# Mutating an antibody Fv against a glyoxalase-like domain

The target is a glyoxalase-like domain from *Nocardia africana*: MQVLRTYARVYTSNLETTTAALTAATGVRVGMQFDMPNGLRLASIGQILIVAGDDTILAPYRATQATVIVDDLDQFHAALLTSGADIVREPQTVPTGRNLTARLTPEVQIEYVEWDKAQWQRINAAAPSAD

The starting antibody Fv is: VH: QVQLQQPGAELVQPGTSVRLSCKASGYTFTLAYMHWVKQRPGQGLEWIGEIFPLVGRINYNEKFKTKATLTVDKSSSTAYMQLSSLTSEDSAVYYCTREYLLQVYLDYWGQGTLVTVSA VL: DIQMTQSPASLSASVGETVTITCRASGNIGIYLAWYQQKQGKSPQLLVYNADNLGDGVPSRFSGSESGTQYSLKINSLQPEDFGSYYCQHIGYRTSTFGSGTKLELK

Folding the sequences together gives this model.
Amino acid sequence: MQVLRTYARVYTSNLETTTAALTAATGVRVGMQFDMPNGLRLASIGQILIVAGDDTILAPYRATQATVIVDDLDQFHAALLTSGADIVREPQTVPTGRNLTARLTPEVQIEYVEWDKAQWQRINAAAPSAD
Amino acid sequence: QVQLQQPGAELVQPGTSVRLSCKASGYTFTLAYMHWVKQRPGQGLEWIGEIFPLVGRINYNEKFKTKATLTVDKSSSTAYMQLSSLTSEDSAVYYCTREYLLQVYLDYWGQGTLVTVSA
Amino acid sequence: DIQMTQSPASLSASVGETVTITCRASGNIGIYLAWYQQKQGKSPQLLVYNADNLGDGVPSRFSGSESGTQYSLKINSLQPEDFGSYYCQHIGYRTSTFGSGTKLELK
Repeated sequence: MQVLRTYARVYTSNLETTTAALTAATGVRVGMQFDMPNGLRLASIGQILIVAGDDTILAPYRATQATVIVDDLDQFHAALLTSGADIVREPQTVPTGRNLTARLTPEVQIEYVEWDKAQWQRINAAAPSAD
Repeated sequence: QVQLQQPGAELVQPGTSVRLSCKASGYTFTLAYMHWVKQRPGQGLEWIGEIFPLVGRINYNEKFKTKATLTVDKSSSTAYMQLSSLTSEDSAVYYCTREYLLQVYLDYWGQGTLVTVSA
Repeated sequence: DIQMTQSPASLSASVGETVTITCRASGNIGIYLAWYQQKQGKSPQLLVYNADNLGDGVPSRFSGSESGTQYSLKINSLQPEDFGSYYCQHIGYRTSTFGSGTKLELK
């Protein structure tokens, strides 16, 4: 049971200008990117995950503060249940693999992702990030 | 419609400098890196360097660090490369090419400027 | 810095043949490899980005693939307009590296 990476989530209405500001501040190029059918757009700068959309699209996501990539979602799910966390979104299949969302305390909500192994190896191995 | 306009040719004397221009249009200039690439006749592509116009951050190929100077003018959406102390080894086509910030590859290329250093 | 070893340096083939050009990265670069085509007297043009995605307007006879640190460009059923030079490229943290190029010539 291992955490492979943690992304801090930032929310914005403008992916391009936020990516530019973060690239300017860090010297780090964009890494992974996904565009969702509902208009949500995702991009990483190092370990920051930019979540972009208009206010209506963003509203259901704003409570989630981090995205944690894990090796085995079922083990994390079991540990979260044992600790008394609320499972806000049950384990489900998504294009990147499987995810769940848990509220660990009334103020802390985290998404857990078991990424498809082949995709993760391709995206994670050499992101053009600061070395 | 993205375009990168470069002058077609520059004829220059050895020991002098030349400043090559690359006028960008059809996109927000500060949302992309501008790269410069050298190609000698019959040779491959050599990366010279990149500049991020928003803040003027530059990375050079170490081979070109004392030969090339990259600048931008954000108000005219124009990138510049100055080549100094010209020799016959500098005779080449020089391309500018864009890396859009959300894309880590070179999607649009200028037509290139042929620099000829007179013998 | 990442080095890109491209092979072969030149390749002769006939229209209708299938050819493969390779690049090997000196370290892990993930998906961050692109392929460019340059016809004689012209600017390079993007063919493949992110290792295996076709650029806009690129015919489906082109494909990119990866295995570990080896990247391949495959051209199925060569057409007359496919002859020219091919370059792989990686954009890294502070440097970008082109492969040495492959000249594809009509046999």

Residues are numbered sequentially along each chain, not by an antibody scheme. Every structure and outcome here is a computed prediction, with no laboratory measurement behind it.

The site has three main parts. A target helix, Leu15 to Ala24, lies against heavy-chain Leu31, Phe52, Leu54, Val55, Leu101 and Leu102. Target Arg29, in the following loop, forms salt bridges with heavy-chain Glu50 and Glu99 and hydrogen bonds with the backbone of light-chain Gly92 and Tyr93. On another helix, target Arg122 meets light-chain Ile31, Asp52 and Glu66.

## Step 1: heavy-chain Glu50→Asp/light-chain Ile91→Leu/Gly92→Leu

The binder with these mutations is predicted to be a far weaker hit than the running best, here the starting design. Asp50 keeps the salt bridge to target Arg29, but Leu91 only grazes that arginine and position 92 loses its backbone hydrogen bond to it. Charge pairing alone seems insufficient without a close fit around Arg29.

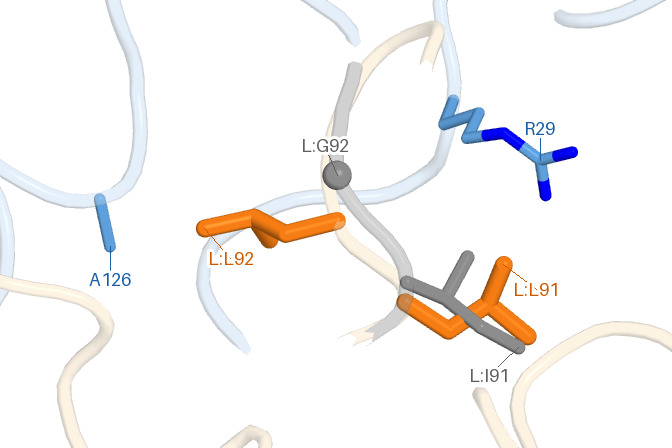
Light-chain Ile91→Leu/Gly92→Leu near target Arg29 and Ala126, with the old binder laid onto the new pose, old side chains gray, new ones orange and target residues blue. These views use one predicted model apiece and draw its polar contacts as dashes; the discussion ignores those that don't recur across predictions.

## Step 2: heavy-chain Glu50→Gln/light-chain Gly92→Asn

This pair, as modeled, appears to impair binding. Neutral Gln50 offers target Arg29 a hydrogen bond in place of a salt bridge, a plausible cost. Asn92 retains its backbone bond to Arg29, while light-chain Ile31 loses its own to target Arg122.

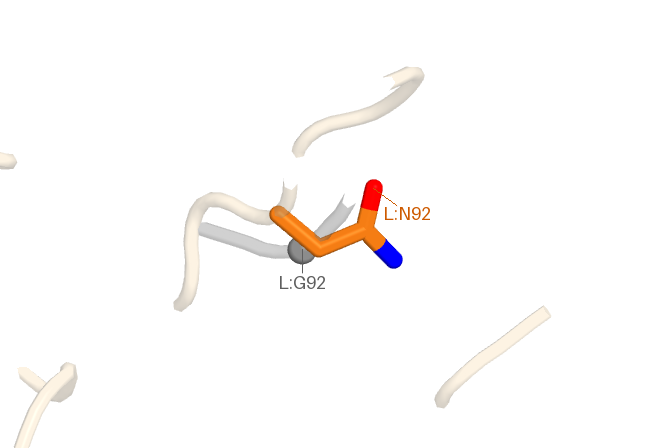
Light-chain Gly92→Asn, with no target residue near enough to draw.

## Step 3: heavy-chain Leu31→Ile/Leu54→Phe/light-chain Ile31→Leu

The short version for these mutations is likely no change in predicted binding, and they are not kept. Heavy-chain Ile31 still meets target Glu16, and Phe54 extends from Ala20 onto Ala21 and Ala24. Lost backbone hydrogen bonds, from light-chain position 31 to target Arg122 and from heavy-chain Leu102 to target Gln33, may offset the wider coverage.

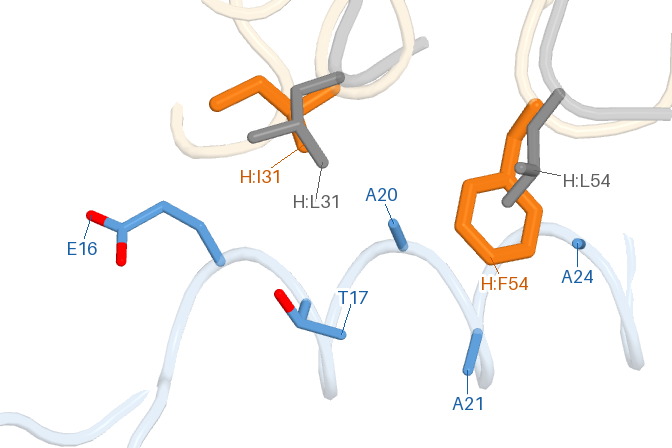
Heavy-chain Leu31→Ile/Leu54→Phe beside target Glu16, Thr17, Ala20, Ala21 and Ala24.

## Step 4: heavy-chain Phe52→Asn/Tyr100→Arg

When Phe52→Asn/Tyr100→Arg is applied, predicted binding weakens sharply. Phe52 covers target Ala20, Thr23 and Ala24, whose small side chains leave a surface suited to a flat ring. The smaller, polar Asn52 hardly reaches it. Arg100 finds no lasting partner, although the tyrosine it replaces brushes acidic target Glu16.

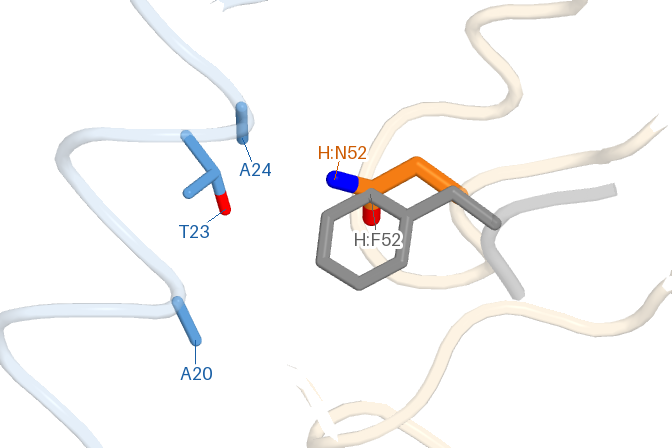
Heavy-chain Phe52→Asn beside target Ala20, Thr23 and Ala24.

## Step 5: heavy-chain Leu101→Phe/light-chain Tyr32→Arg

Once this pair is in the sequence, affinity is expected to be much lower. Phe101 touches target Thr19, Ala20 and Thr23, as leucine does. Arg32 replaces glancing contacts with a hydrogen bond to the backbone of target Val30, but brings positive charge close to target Arg29. Repulsion or the bulkier ring could be responsible.

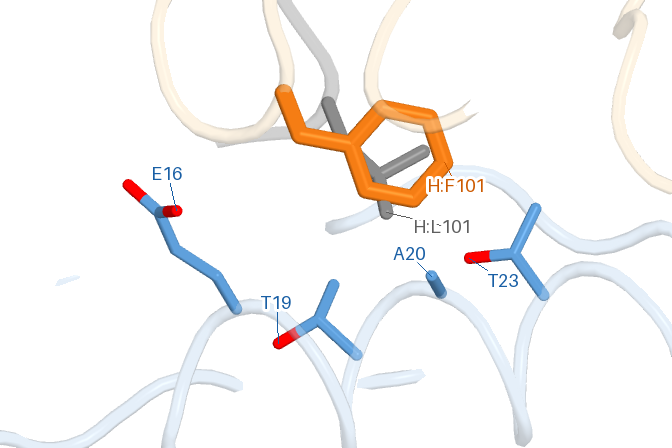
Heavy-chain Leu101→Phe beside target Glu16, Thr19, Ala20 and Thr23.

## Step 6: heavy-chain Leu31→His/Tyr100→Lys/Leu102→Asn

This variant is computed to be a weaker hit than the running best. Leu102 rests against target Leu15, Glu16 and Thr19, whereas polar Asn102 lies against Gln33 only. His31 shifts from target Glu16 to Ala20, and Lys100 makes no stable contact. Reduced nonpolar contact with the helix is a likely cause.

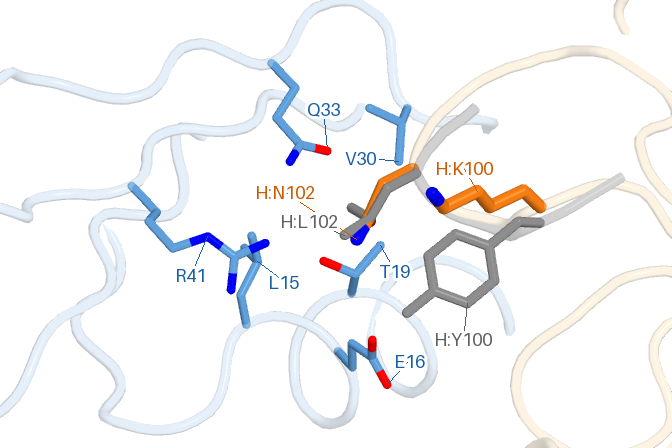
Heavy-chain Tyr100→Lys/Leu102→Asn near target Leu15, Glu16, Thr19 and Gln33.

## Step 7: heavy-chain Arg57→Ile/Leu102→Ile/light-chain Gly92→Ser

The combination modeled here appears to impair binding. Ile57 cannot reproduce arginine's hydrogen bonds to the backbone of target Thr23 and Ala24. Ile102 keeps target Leu15 and Thr19 but gives up Glu16 and Gln33, and Ser92 loses the backbone bond to target Arg29. Any of these losses could contribute.

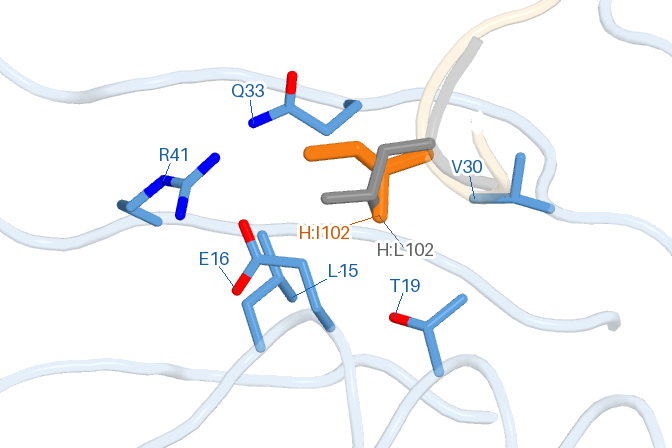
Heavy-chain Leu102→Ile near target Leu15, Glu16, Thr19 and Gln33.

## Step 8: heavy-chain Val55→Ile/light-chain Ile29→Trp

In brief, this pair likely leaves predicted binding unchanged, and the running best stands. Ile55 meets target Ala24 as valine does, and light-chain position 29 has no persistent target contact with either side chain. Both positions seem to accept extra bulk without profiting from it.

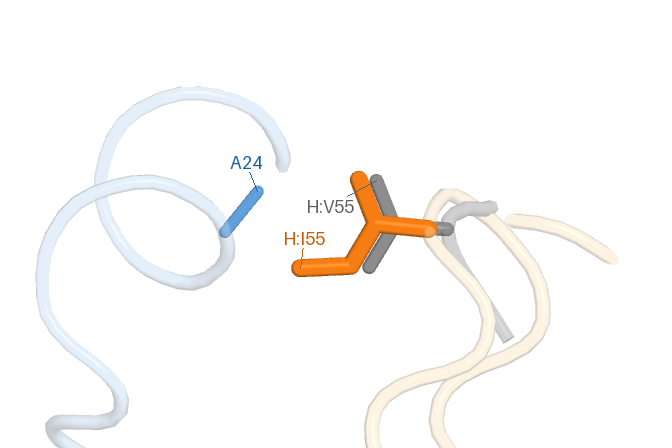
Heavy-chain Val55→Ile beside target Ala24.

## Step 9: heavy-chain Phe52→Tyr/light-chain Asn50→Ile

With these mutations applied, binding is expected to weaken greatly. The variant cannot be placed reliably on the target, so its contacts offer no explanation. A hydroxyl may fit poorly where Phe52 meets the helix, but replacing Asn50, which skims target Arg122, could also matter.

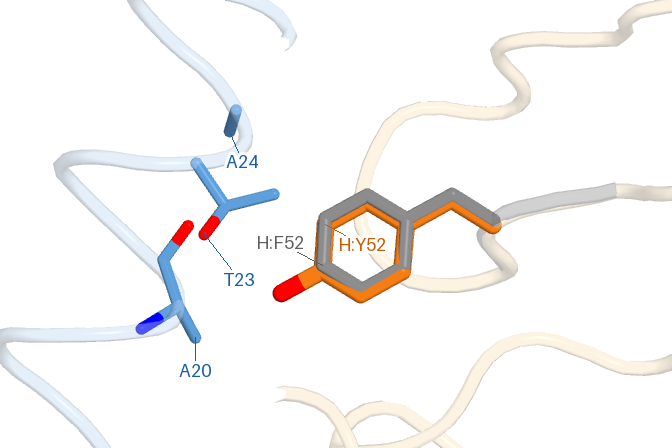
Heavy-chain Phe52→Tyr laid onto the earlier design's pose, with target Ala20, Thr23 and Ala24.

## Step 10: heavy-chain Tyr100→Val/light-chain Gly92→Tyr

Once these mutations are present, predicted affinity is lower. Tyr92 reaches target Ala125 but loses the backbone bond to Arg29, and Val100 lacks tyrosine's faint contact with target Glu16. Glycine may suit position 92 because it needs little room and permits unusual backbone angles.

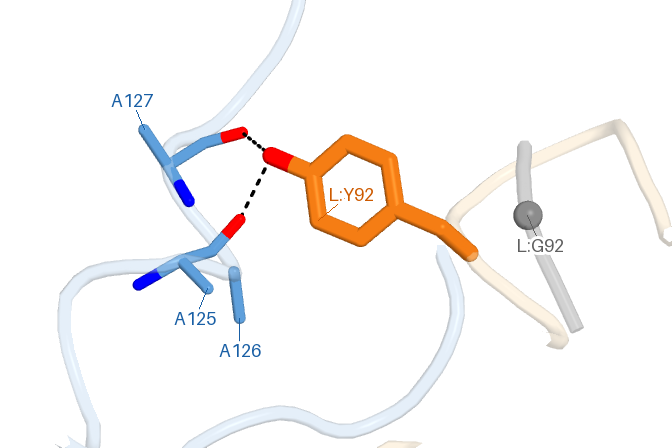
Light-chain Gly92→Tyr near target Ala125, Ala126 and Ala127.

## Step 11: light-chain Ile31→Glu/Ile91→Trp

The binder with Ile31→Glu/Ile91→Trp is predicted to be a far weaker hit than the running best. The original isoleucines lie against target Arg122 and Arg29, respectively. No trustworthy arrangement emerges for the variant, so crowding of Arg29 by tryptophan remains a conjecture.

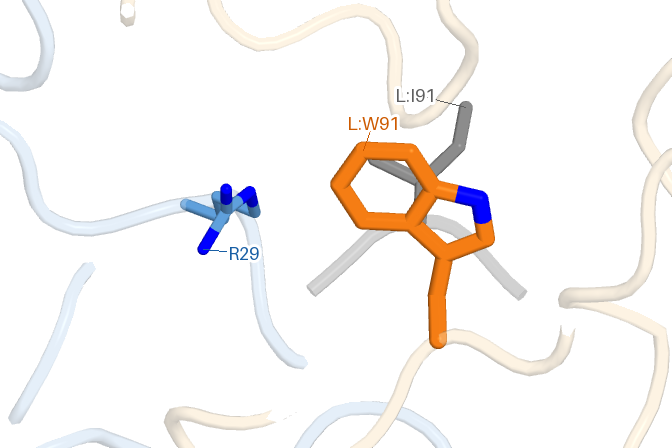
Light-chain Ile91→Trp with target Arg29.

## Step 12: light-chain Asp52→Val/Tyr93→Gln

What is modeled here is Asp52→Val/Tyr93→Gln, and it appears to leave binding unaffected. Val52 forfeits the salt bridge to target Arg122, while Gln93 adds a hydrogen bond to the backbone of target Arg29 and contact with Pro128. The effects may cancel, or both may be small. Neither mutation is kept.

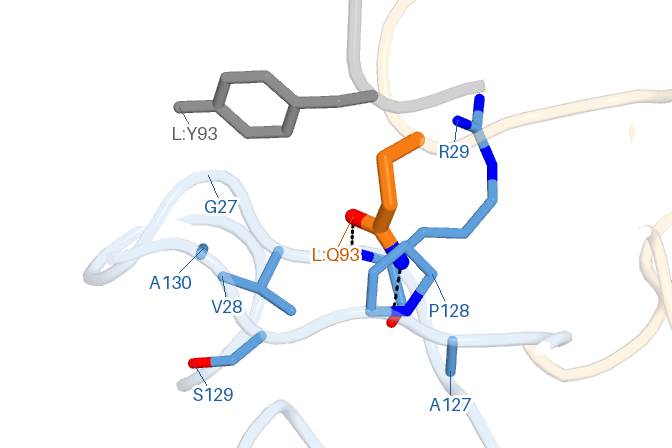
Light-chain Tyr93→Gln among target Gly27 to Arg29 and Ala127 to Ala130.

## Step 13: heavy-chain Phe52→Trp/Leu102→Ser/light-chain Ile91→Glu

The short prediction for this set is much worse binding. It alters the helix contacts of Phe52 and Leu102 together with the contact between Ile91 and target Arg29. The variant's placement is too uncertain to show which change matters most.

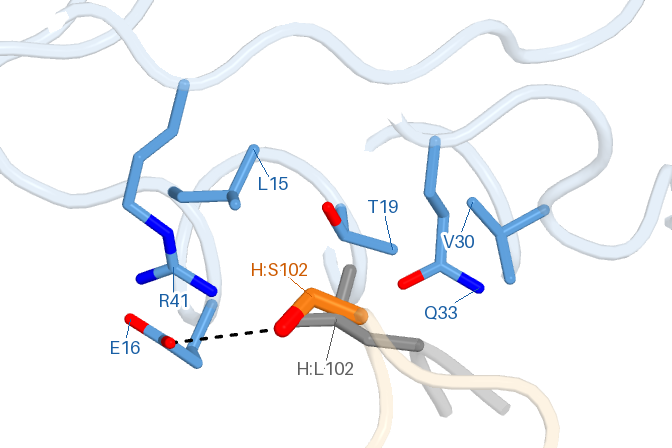
Heavy-chain Leu102→Ser with target Leu15, Glu16, Thr19 and Gln33.

## Step 14: heavy-chain Leu101→Met/Leu102→Gly

When Leu101→Met/Leu102→Gly is applied, the modeled hold on the target weakens. Met101 keeps target Thr19 but exchanges Ala20 and Thr23 for Glu16. Gly102 makes a backbone hydrogen bond with target Val30, which apparently cannot replace a leucine side chain against the helix.

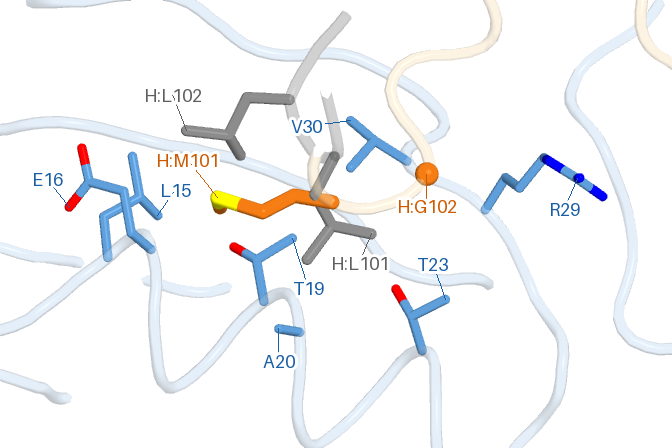
Heavy-chain Leu101→Met/Leu102→Gly near target Leu15, Glu16, Thr19, Ala20, Thr23 and Val30.

## Step 15: light-chain Tyr32→Arg/Ile91→Thr/Tyr93→Asn

Once these mutations are in the sequence, affinity is expected to be higher, and the variant becomes the running best. Arg32 hydrogen-bonds to the backbone of target Val30, which tyrosine merely brushes. Compact Thr91 preserves contact with target Arg29, and Asn93 keeps its backbone bond to that residue while adding a side-chain bond to the arginine's backbone. These gains seem to outweigh the lost bond between heavy-chain Leu102 and target Gln33.

Arg32 also occurs in the much poorer variant of step 5, where it sits close to the charge of Arg29. The accompanying mutations evidently matter.

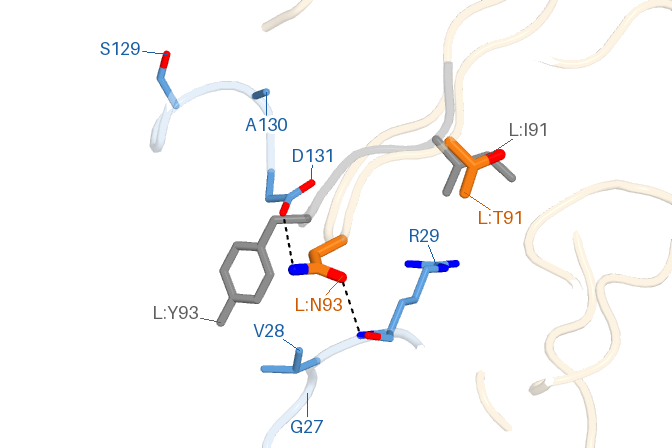
Light-chain Ile91→Thr/Tyr93→Asn among target Gly27 to Arg29 and Ser129 to Asp131.

## Step 16: heavy-chain Leu101→Ile/light-chain Asn28→Tyr

The binder with this pair is a stronger predicted hit than the running best, and both mutations are carried forward. Ile101 retains target Thr19, Ala20 and Thr23 and adds Glu16, against which heavy-chain Tyr100 now also settles. Tyr28 meets target Ala125 where asparagine meets Ala126. Fuller coverage of the helix may explain the gain, although neither mutation is tested alone.

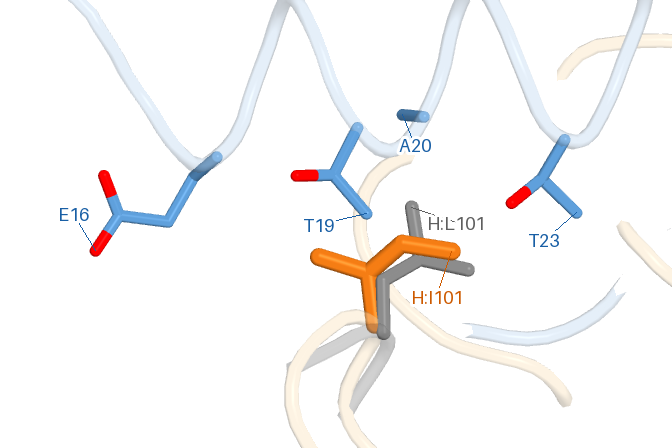
Heavy-chain Leu101→Ile beside target Glu16, Thr19, Ala20 and Thr23.

## Step 17: heavy-chain Leu31→Phe/Val104→Asn

As modeled, Leu31→Phe/Val104→Asn appears to enhance binding, and it joins the running best. Phe31 keeps target Glu16 and Thr17, and its larger ring also reaches Ala20. Val104 only skims target Arg29 and Val30, whereas the amide of Asn104 hydrogen-bonds to the Val30 backbone. Both changes plausibly help.

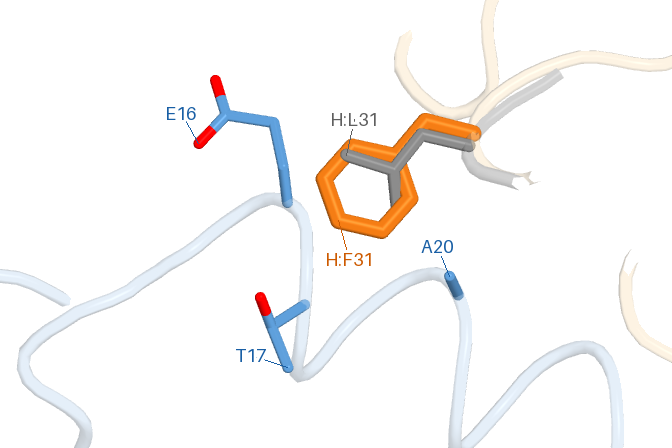
Heavy-chain Leu31→Phe beside target Glu16, Thr17 and Ala20.

## The resulting design

The best design carries heavy-chain Leu31→Phe/Leu101→Ile/Val104→Asn and light-chain Asn28→Tyr/Tyr32→Arg/Ile91→Thr/Tyr93→Asn. It is predicted to bind far better than the start, through a confidently modeled interface.

Its sequence is: VH: QVQLQQPGAELVQPGTSVRLSCKASGYTFTFAYMHWVKQRPGQGLEWIGEIFPLVGRINYNEKFKTKATLTVDKSSSTAYMQLSSLTSEDSAVYYCTREYILQNYLDYWGQGTLVTVSA VL: DIQMTQSPASLSASVGETVTITCRASGYIGIRLAWYQQKQGKSPQLLVYNADNLGDGVPSRFSGSESGTQYSLKINSLQPEDFGSYYCQHTGNRTSTFGSGTKLELK

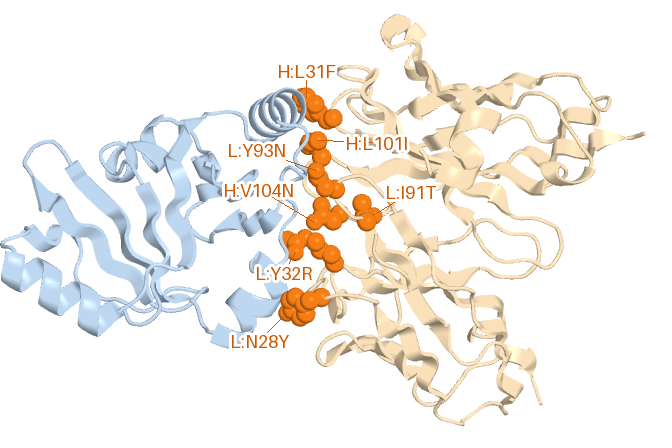
The whole final complex, with the target pale blue, the binder pale orange and side chains that differ from the start as orange spheres.

## What this target wants from a binder

Every step combines mutations, so preferences at single positions are inferences.

Along the target helix from Leu15 to Ala24, the predictions favor closely fitting nonpolar side chains: heavy-chain Phe31, Phe52, Ile101 and Leu102. Heavy-chain Tyr100 and Arg57 support them, and heavy-chain positions 54 and 55 tolerate larger hydrophobic residues.

Around target Arg29, they favor acidic heavy-chain Glu50 and Glu99, a compact, branched residue such as threonine at light-chain position 91, and light-chain Gly92. Nearby, they favor polar side chains that hydrogen-bond to exposed target backbone, as heavy-chain Asn104 and light-chain Arg32 and Asn93 do. Target Arg122 stays paired with light-chain Ile31, Asp52 and Glu66, although the Asp52 salt bridge appears replaceable.

The predictions argue against replacing heavy-chain Glu50, Tyr100, Leu102 or Phe52, the last even with another aromatic residue. They also disfavor phenylalanine or methionine at heavy-chain position 101, leucine, tryptophan or glutamate at light-chain position 91, and adding a side chain at light-chain position 92.